A binder for this site on a DUF4178 domain-containing protein from Bacteroidota faces a mixed chemical problem. The surface, largely β-strand, sets greasy and aromatic side chains among charged ones, and covering a polar group is costly unless it gains a partner. Structures and outcomes here are computed, with each mutation's effect inferred from a predicted complex and never measured.

Target: MKQIPDFLIKGATEITVKEEKLPYGEEYAAELFLDKGRIIFEKRYQNRELYQTLYYAYSPQEIADILKHKKNASIVFEYVAGSFTITAYKNYKDGIETDKHVSVENSKGECICFAKYALVKGQLAQINNATDKNYYENGELKYVFEYSEDGNCFMIHNYQDEQNDIFGREIGRPGVKFTWKGFEYYQYAAPIIPV

The starting 88-residue minibinder, our first running best: MYLLILRLPIGSVPVDKDDPDQIRQVVKDARKRALKLAKRLEKKLEDKGLTVTANVLRLSASESYDSSTGEFYLHVQAELQIRLRFKA

Structure prediction before any mutation:
């Protein structure tokens, strides 16, 4: 009985992660398939039903190798850029990447950006108004930055003082104390990785 | 290293569909609850000898009308990213 795609069988080791009963009474389980000490494929179950399969890739060549054998695939691709960890959850149809979600984590493991991408005229483009950037202070979420379709900041959501949300268009007006100085990364939806 | 992505219902709250301030507040409250859930998951799994980081990636919401209560409801879900590794 085959538990893993044939092209991944070489050297694969199966490990079943224990069922975890999570909030709301749901049971989750995963079958992890490892090669050379790292995950290469995963089956995810909710209440004992398979609902997702994922490939894991650690280089562009590994993505290409997966797509050579499976044209419709969901691929997790993780890499490091400076001090940031980037995780891309890529969806492929007929060998073409049609959309992805990307998370960017700082060195403390805090997610400072989550962004979605979709095809626009044959090229993946960031969906600016489906991009969030998060500012943490002392390990606690302080601001969530929301963006318009054009990539400008639409609103700053204050999670520590909920009456102090600020519309982006109001910054620079009298009485508004927030300033982009020191928050340059957050001013626009792009780039998703700090420079 | 193991990555787990969960999409979890956070709550269903009656709302005035024509009140954007109320809707915004419901989403903020849901994110706060999702952040607490993430911390509880970190704690629970760390007690089992794992190193765990849980992040709230994004909230999403949908509306429905419930004829039995006569109310519009906002149903909020959170997407969590959970990193797991065994302690060295």

Mutations always refer to the binder.

## Design 1

What's the predicted effect of L3P/L4I/R7E/K44R on binding?

Result: Negative. Binder L3 makes backbone hydrogen bonds to target R44 and Y56. Proline, which has no amide hydrogen, loses both, and the binder shifts. Position 44 also loses its salt bridge to target E20, so either change may contribute.

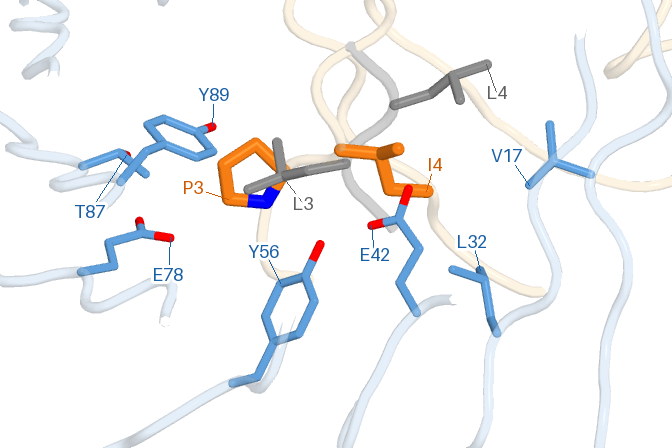
L3P/L4I near target Y56 and Y89, with old side chains gray, new ones orange and target residues blue. Only one of the repeated predictions is pictured each time, with dashes for its possible hydrogen bonds; only those that persist from model to model count as bonds in the text.

## Design 2

Does Y2L/L3Y/I5E retain, exceed or fall short of the running best's predicted binding?

Result: It falls far short, with no reliable placement. Binder Y2 rests against target L32 and I39 and hydrogen-bonds to E42. Leucine cannot supply that bond, though all three mutations disturb the same contact-rich strand.

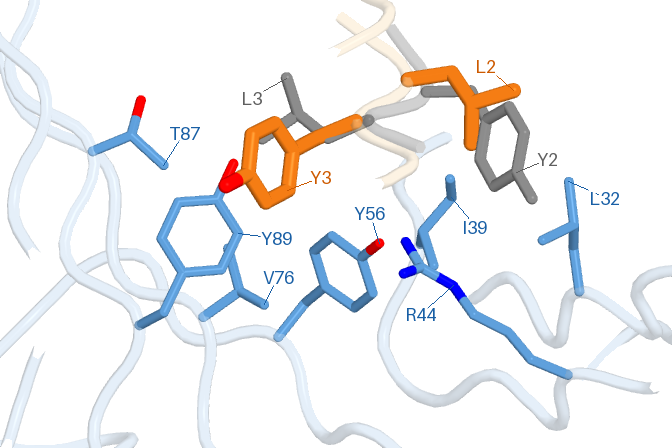
L3Y/Y2L laid onto the earlier pose, near target L32, I39 and Y56.

## Design 3

What's the likely effect of L3R/L45Y/R58H/R83K?

Result: Likely a large loss in binding. Binder R3 reaches target E78 and E105, but the backbone bonds at position 3 vanish. Binder H58 lacks arginine's salt bridge to target D132, and K83 keeps only the one to E105. The new charge pairs apparently cannot compensate.

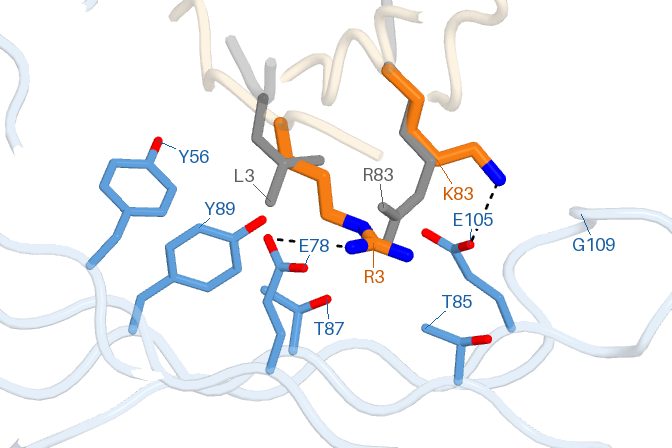
L3R/R83K near target E78, T87 and E105.

## Design 4

Is predicted binding better after L3Y/I5E/R85Y, or not?

Result: Not. It's far worse, and the complex is uncertain. Binder R85 has no steady contact to lose, which points toward the first strand, where L3 and I5 both bond to target R44 through the backbone.

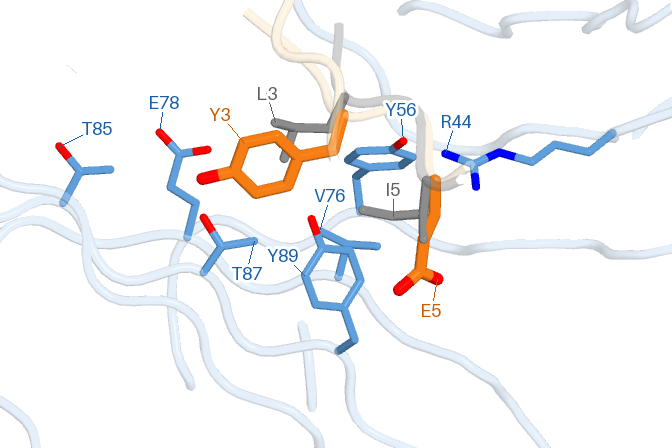
L3Y/I5E laid onto the earlier pose, near target R44, Y56 and Y89.

## Design 5

Does Y2L/I5D/L57W improve predicted binding?

Result: No, it makes it much worse, leaving no dependable pose. Besides removing binder Y2's hydroxyl, it puts a charge against target Y89 and a bulky ring against C111 and F114. Any of these could be responsible.

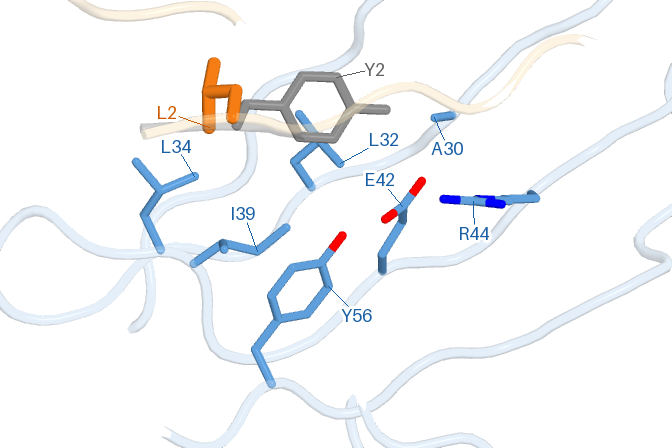
Y2L near target L32, I39 and E42.

## Design 6

What's the predicted effect of L3Y/R58K/E79L?

Result: Strongly negative, with no trustworthy placement. Binder E79 only grazes the target, while R58 bonds to target A130 and D132. Lysine keeps the charge but offers fewer hydrogen bonds. The recurring L3Y is also suspect.

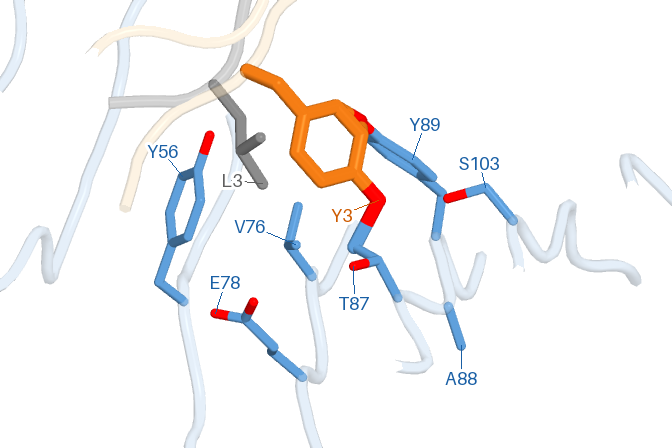
L3Y near target Y56, V76 and Y89.

## Design 7

How does L3Y/I10F/K28Q/R58F compare with the running best in predicted binding?

Result: It falls far short, and no clear pose emerges. Binder K28 and R58 pair with target D165 and D132, respectively, and neutral replacements cannot form those salt bridges. L3Y again clouds the cause.

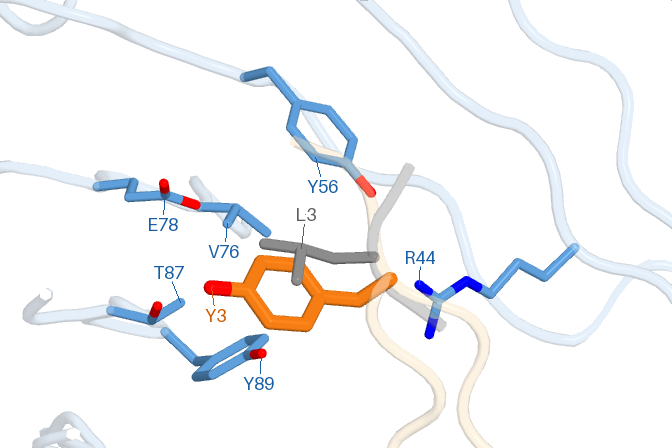
L3Y laid onto the earlier pose, near target R44, Y56 and V76.

## Design 8

What's the likely effect of I5E/Q81M/R83K?

Result: Likely a gain in binding, and this becomes the running best. Binder position 5 trades target R44 and Y89 for a hydrogen bond to H101. Binder M81 replaces glutamine's hydrogen bonds with packing against target T87 and S103, while K83 keeps the salt bridges to E78 and E105.

The pose shifts, settling binder L3 against target V76. No single mutation can be credited, but I5E is evidently tolerable here, which increases suspicion of L3Y in designs 2 and 4.

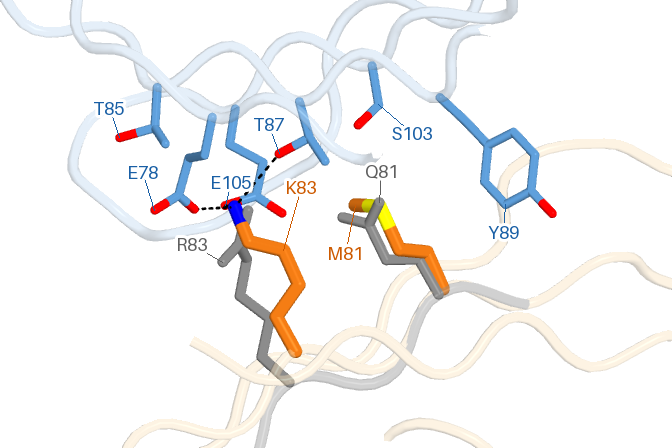
R83K/Q81M near target E78, T87, S103 and E105.

## Design 9

Is predicted binding better after M1W/R24I/L57I?

Result: No, it's far worse, without a credible pose. Binder M1 lies against target Y56 and E78, R24 against M155, and L57 against F114. Bulkier or β-branched replacements may fit these spots poorly.

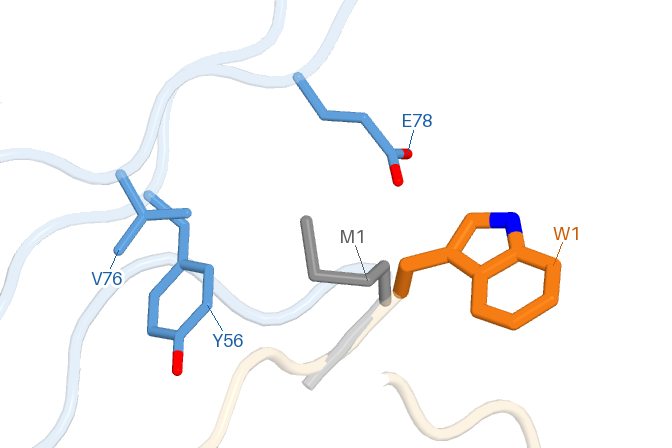
M1W laid onto the earlier pose, near target Y56, V76 and E78.

## Design 10

Does Y2E/L3Y/Q25N/K43D improve predicted binding?

Result: No, it weakens it sharply, and placement becomes unreliable. Binder E2 would bring a negative charge to target L32, I39 and the acidic E42. The shorter binder N25 may also miss glutamine's partner, target E162.

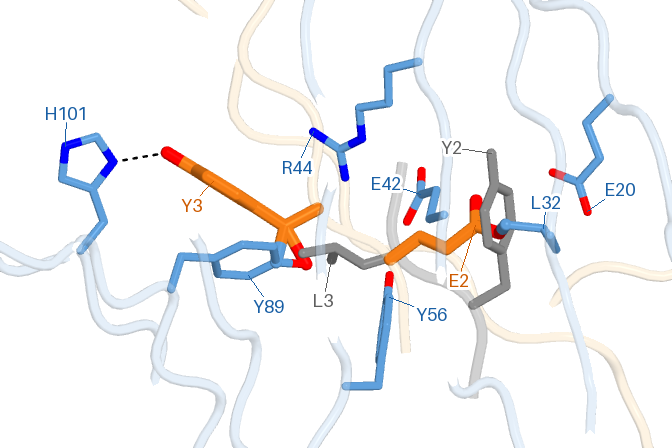
Y2E/L3Y near target L32, E42 and Y56.

## Design 11

What's the predicted effect of L35S/R58P/K83R/L84E?

Result: Strongly negative, with no settled pose. Serine gives up binder L35's greasy contact with target L141, and proline may distort the strand facing target F114. K83R merely restores the starting residue, so seems less suspect.

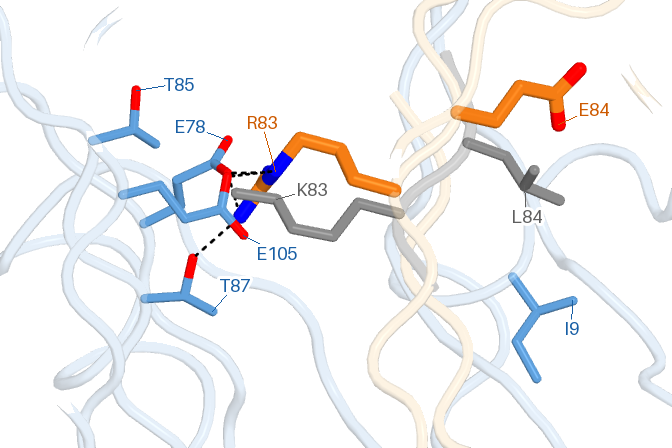
K83R/L84E near target E78, T87 and E105.

## Design 12

Does P9M/N55L/L57W/R85K retain, exceed or fall short of the running best's predicted binding?

Result: It falls far short, and the complex is uncertain. Binder N55 hydrogen-bonds to target E105 and the backbone of G109 and C111. A leucine side chain cannot do this, and the nearby tryptophan may add crowding.

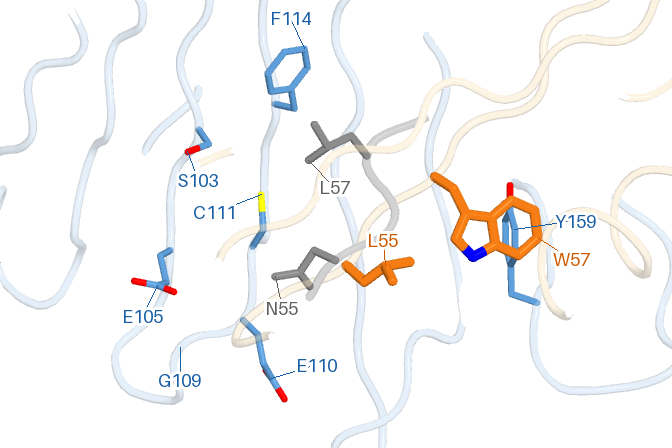
L57W/N55L near target E105, G109, C111 and F114.

## Design 13

What's the likely effect of Y2L/L3Y/K32Y?

Result: Likely a large loss in binding, with no convincing placement. K32Y removes the charge that pairs with target E162. Tyrosine may also be too large for binder L3's place against target Y56 and V76, although it is never tested alone.

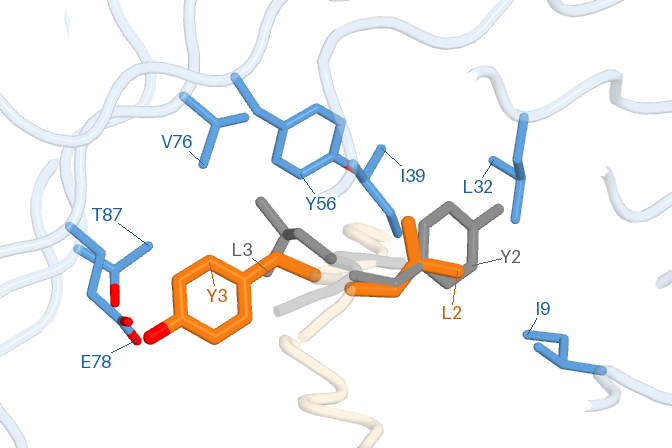
L3Y/Y2L laid onto the earlier pose, near target L32, Y56 and V76.

## Design 14

Is predicted binding better after L6I/K32R/L57M, or not?

Result: Not better; about unchanged, so the running best stays. Binder R32 keeps the salt bridge to target E162 and adds a hydrogen bond to Y159's backbone. Binder M57 still meets target F114, and position 6 remains without steady contact. The extra bond brings no evident net gain.

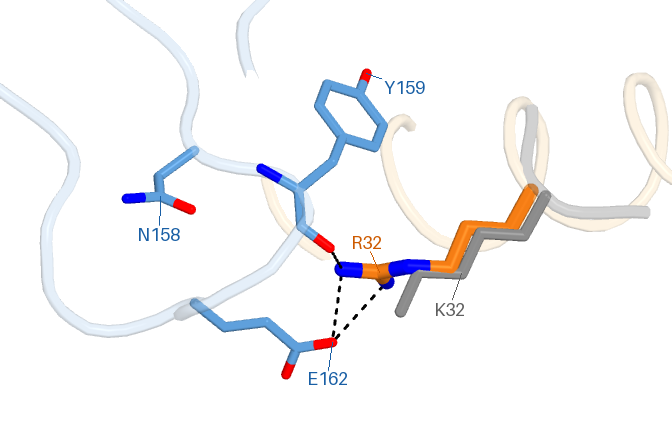
K32R near target Y159 and E162.

## Design 15

Does L8I/D29A/R58D improve predicted binding?

Result: No, it makes it much worse. Two repulsions disappear, binder D29 with target E162 and binder R58 with target K116. Yet the short aspartate hardly reaches K116 and loses arginine's packing on target F114 and A130. The pose shifts, and binder E5 leaves target H101. That packing plausibly matters more than the charge mismatch.

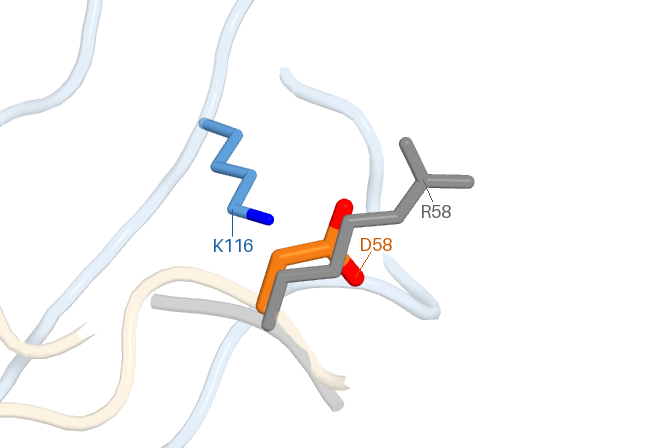
R58D near target K116, with the old binder laid onto the new pose.

## Design 16

What's the predicted effect of K32R/R33E/L45Y/R85Y?

Result: Positive, and all four mutations carry forward. Binder R32 again adds its bond to target Y159. Binder Y85 replaces a salt bridge to target E78 with a hydrogen bond and packing. Binder Y45 brushes target I4 and P5, E33 makes no steady contact, and binder L41 and F86 newly meet target I4 and I39, respectively. Since K32R also appears in a neutral design, the other mutations probably contribute.

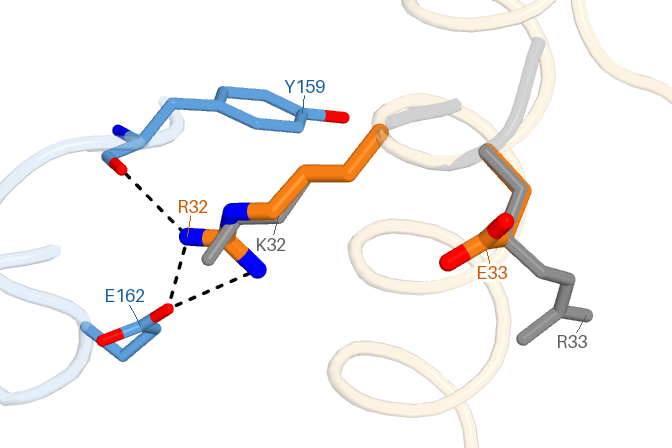
K32R/R33E near target Y159 and E162.

## What the target wants

Design 16 is the overall best, combining I5E/Q81M/R83K with K32R/R33E/L45Y/R85Y. Its modelled interface is confident, and its predicted binding is far better than the start's.

Final sequence: MYLLELRLPIGSVPVDKDDPDQIRQVVKDARREALKLAKRLEKKYEDKGLTVTANVLRLSASESYDSSTGEFYLHVQAELMIKLYFKA

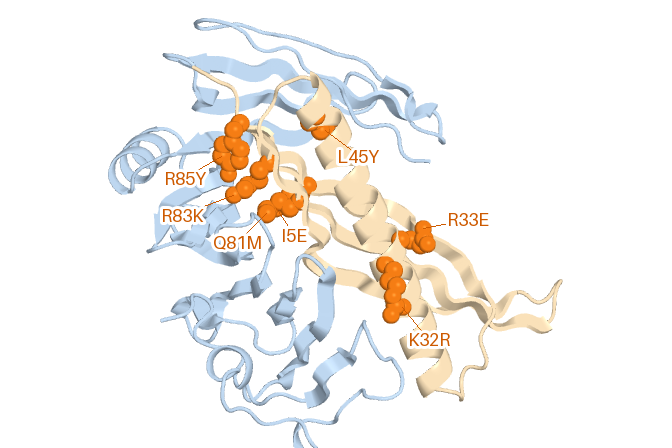
The final complex, target pale blue and binder pale orange, with side chains that differ from the start as orange spheres.

The predictions favor keeping binder Y2, whose ring covers target L32 and I39 while its hydroxyl can reach E42, and a modest hydrophobic L3, with its backbone bonded to target R44 and Y56. They favor positive side chains at binder 28, 32 and 83, facing target D165, E162 and the E78/E105 pair, respectively.

Polar partners suit binder 5 and 55: glutamate toward target H101, and asparagine toward the backbone of G109 and C111. Target F114 appears to want leucine or methionine at binder 57 and arginine's long side chain at 58. Binder M81 and Y85 fit beside target S103 and E78.

The predictions disfavor replacing binder Y2, L3 or R58, placing tryptophan at 57, and putting proline in the contacting strands. Because mutations always come in groups, these preferences remain inferences.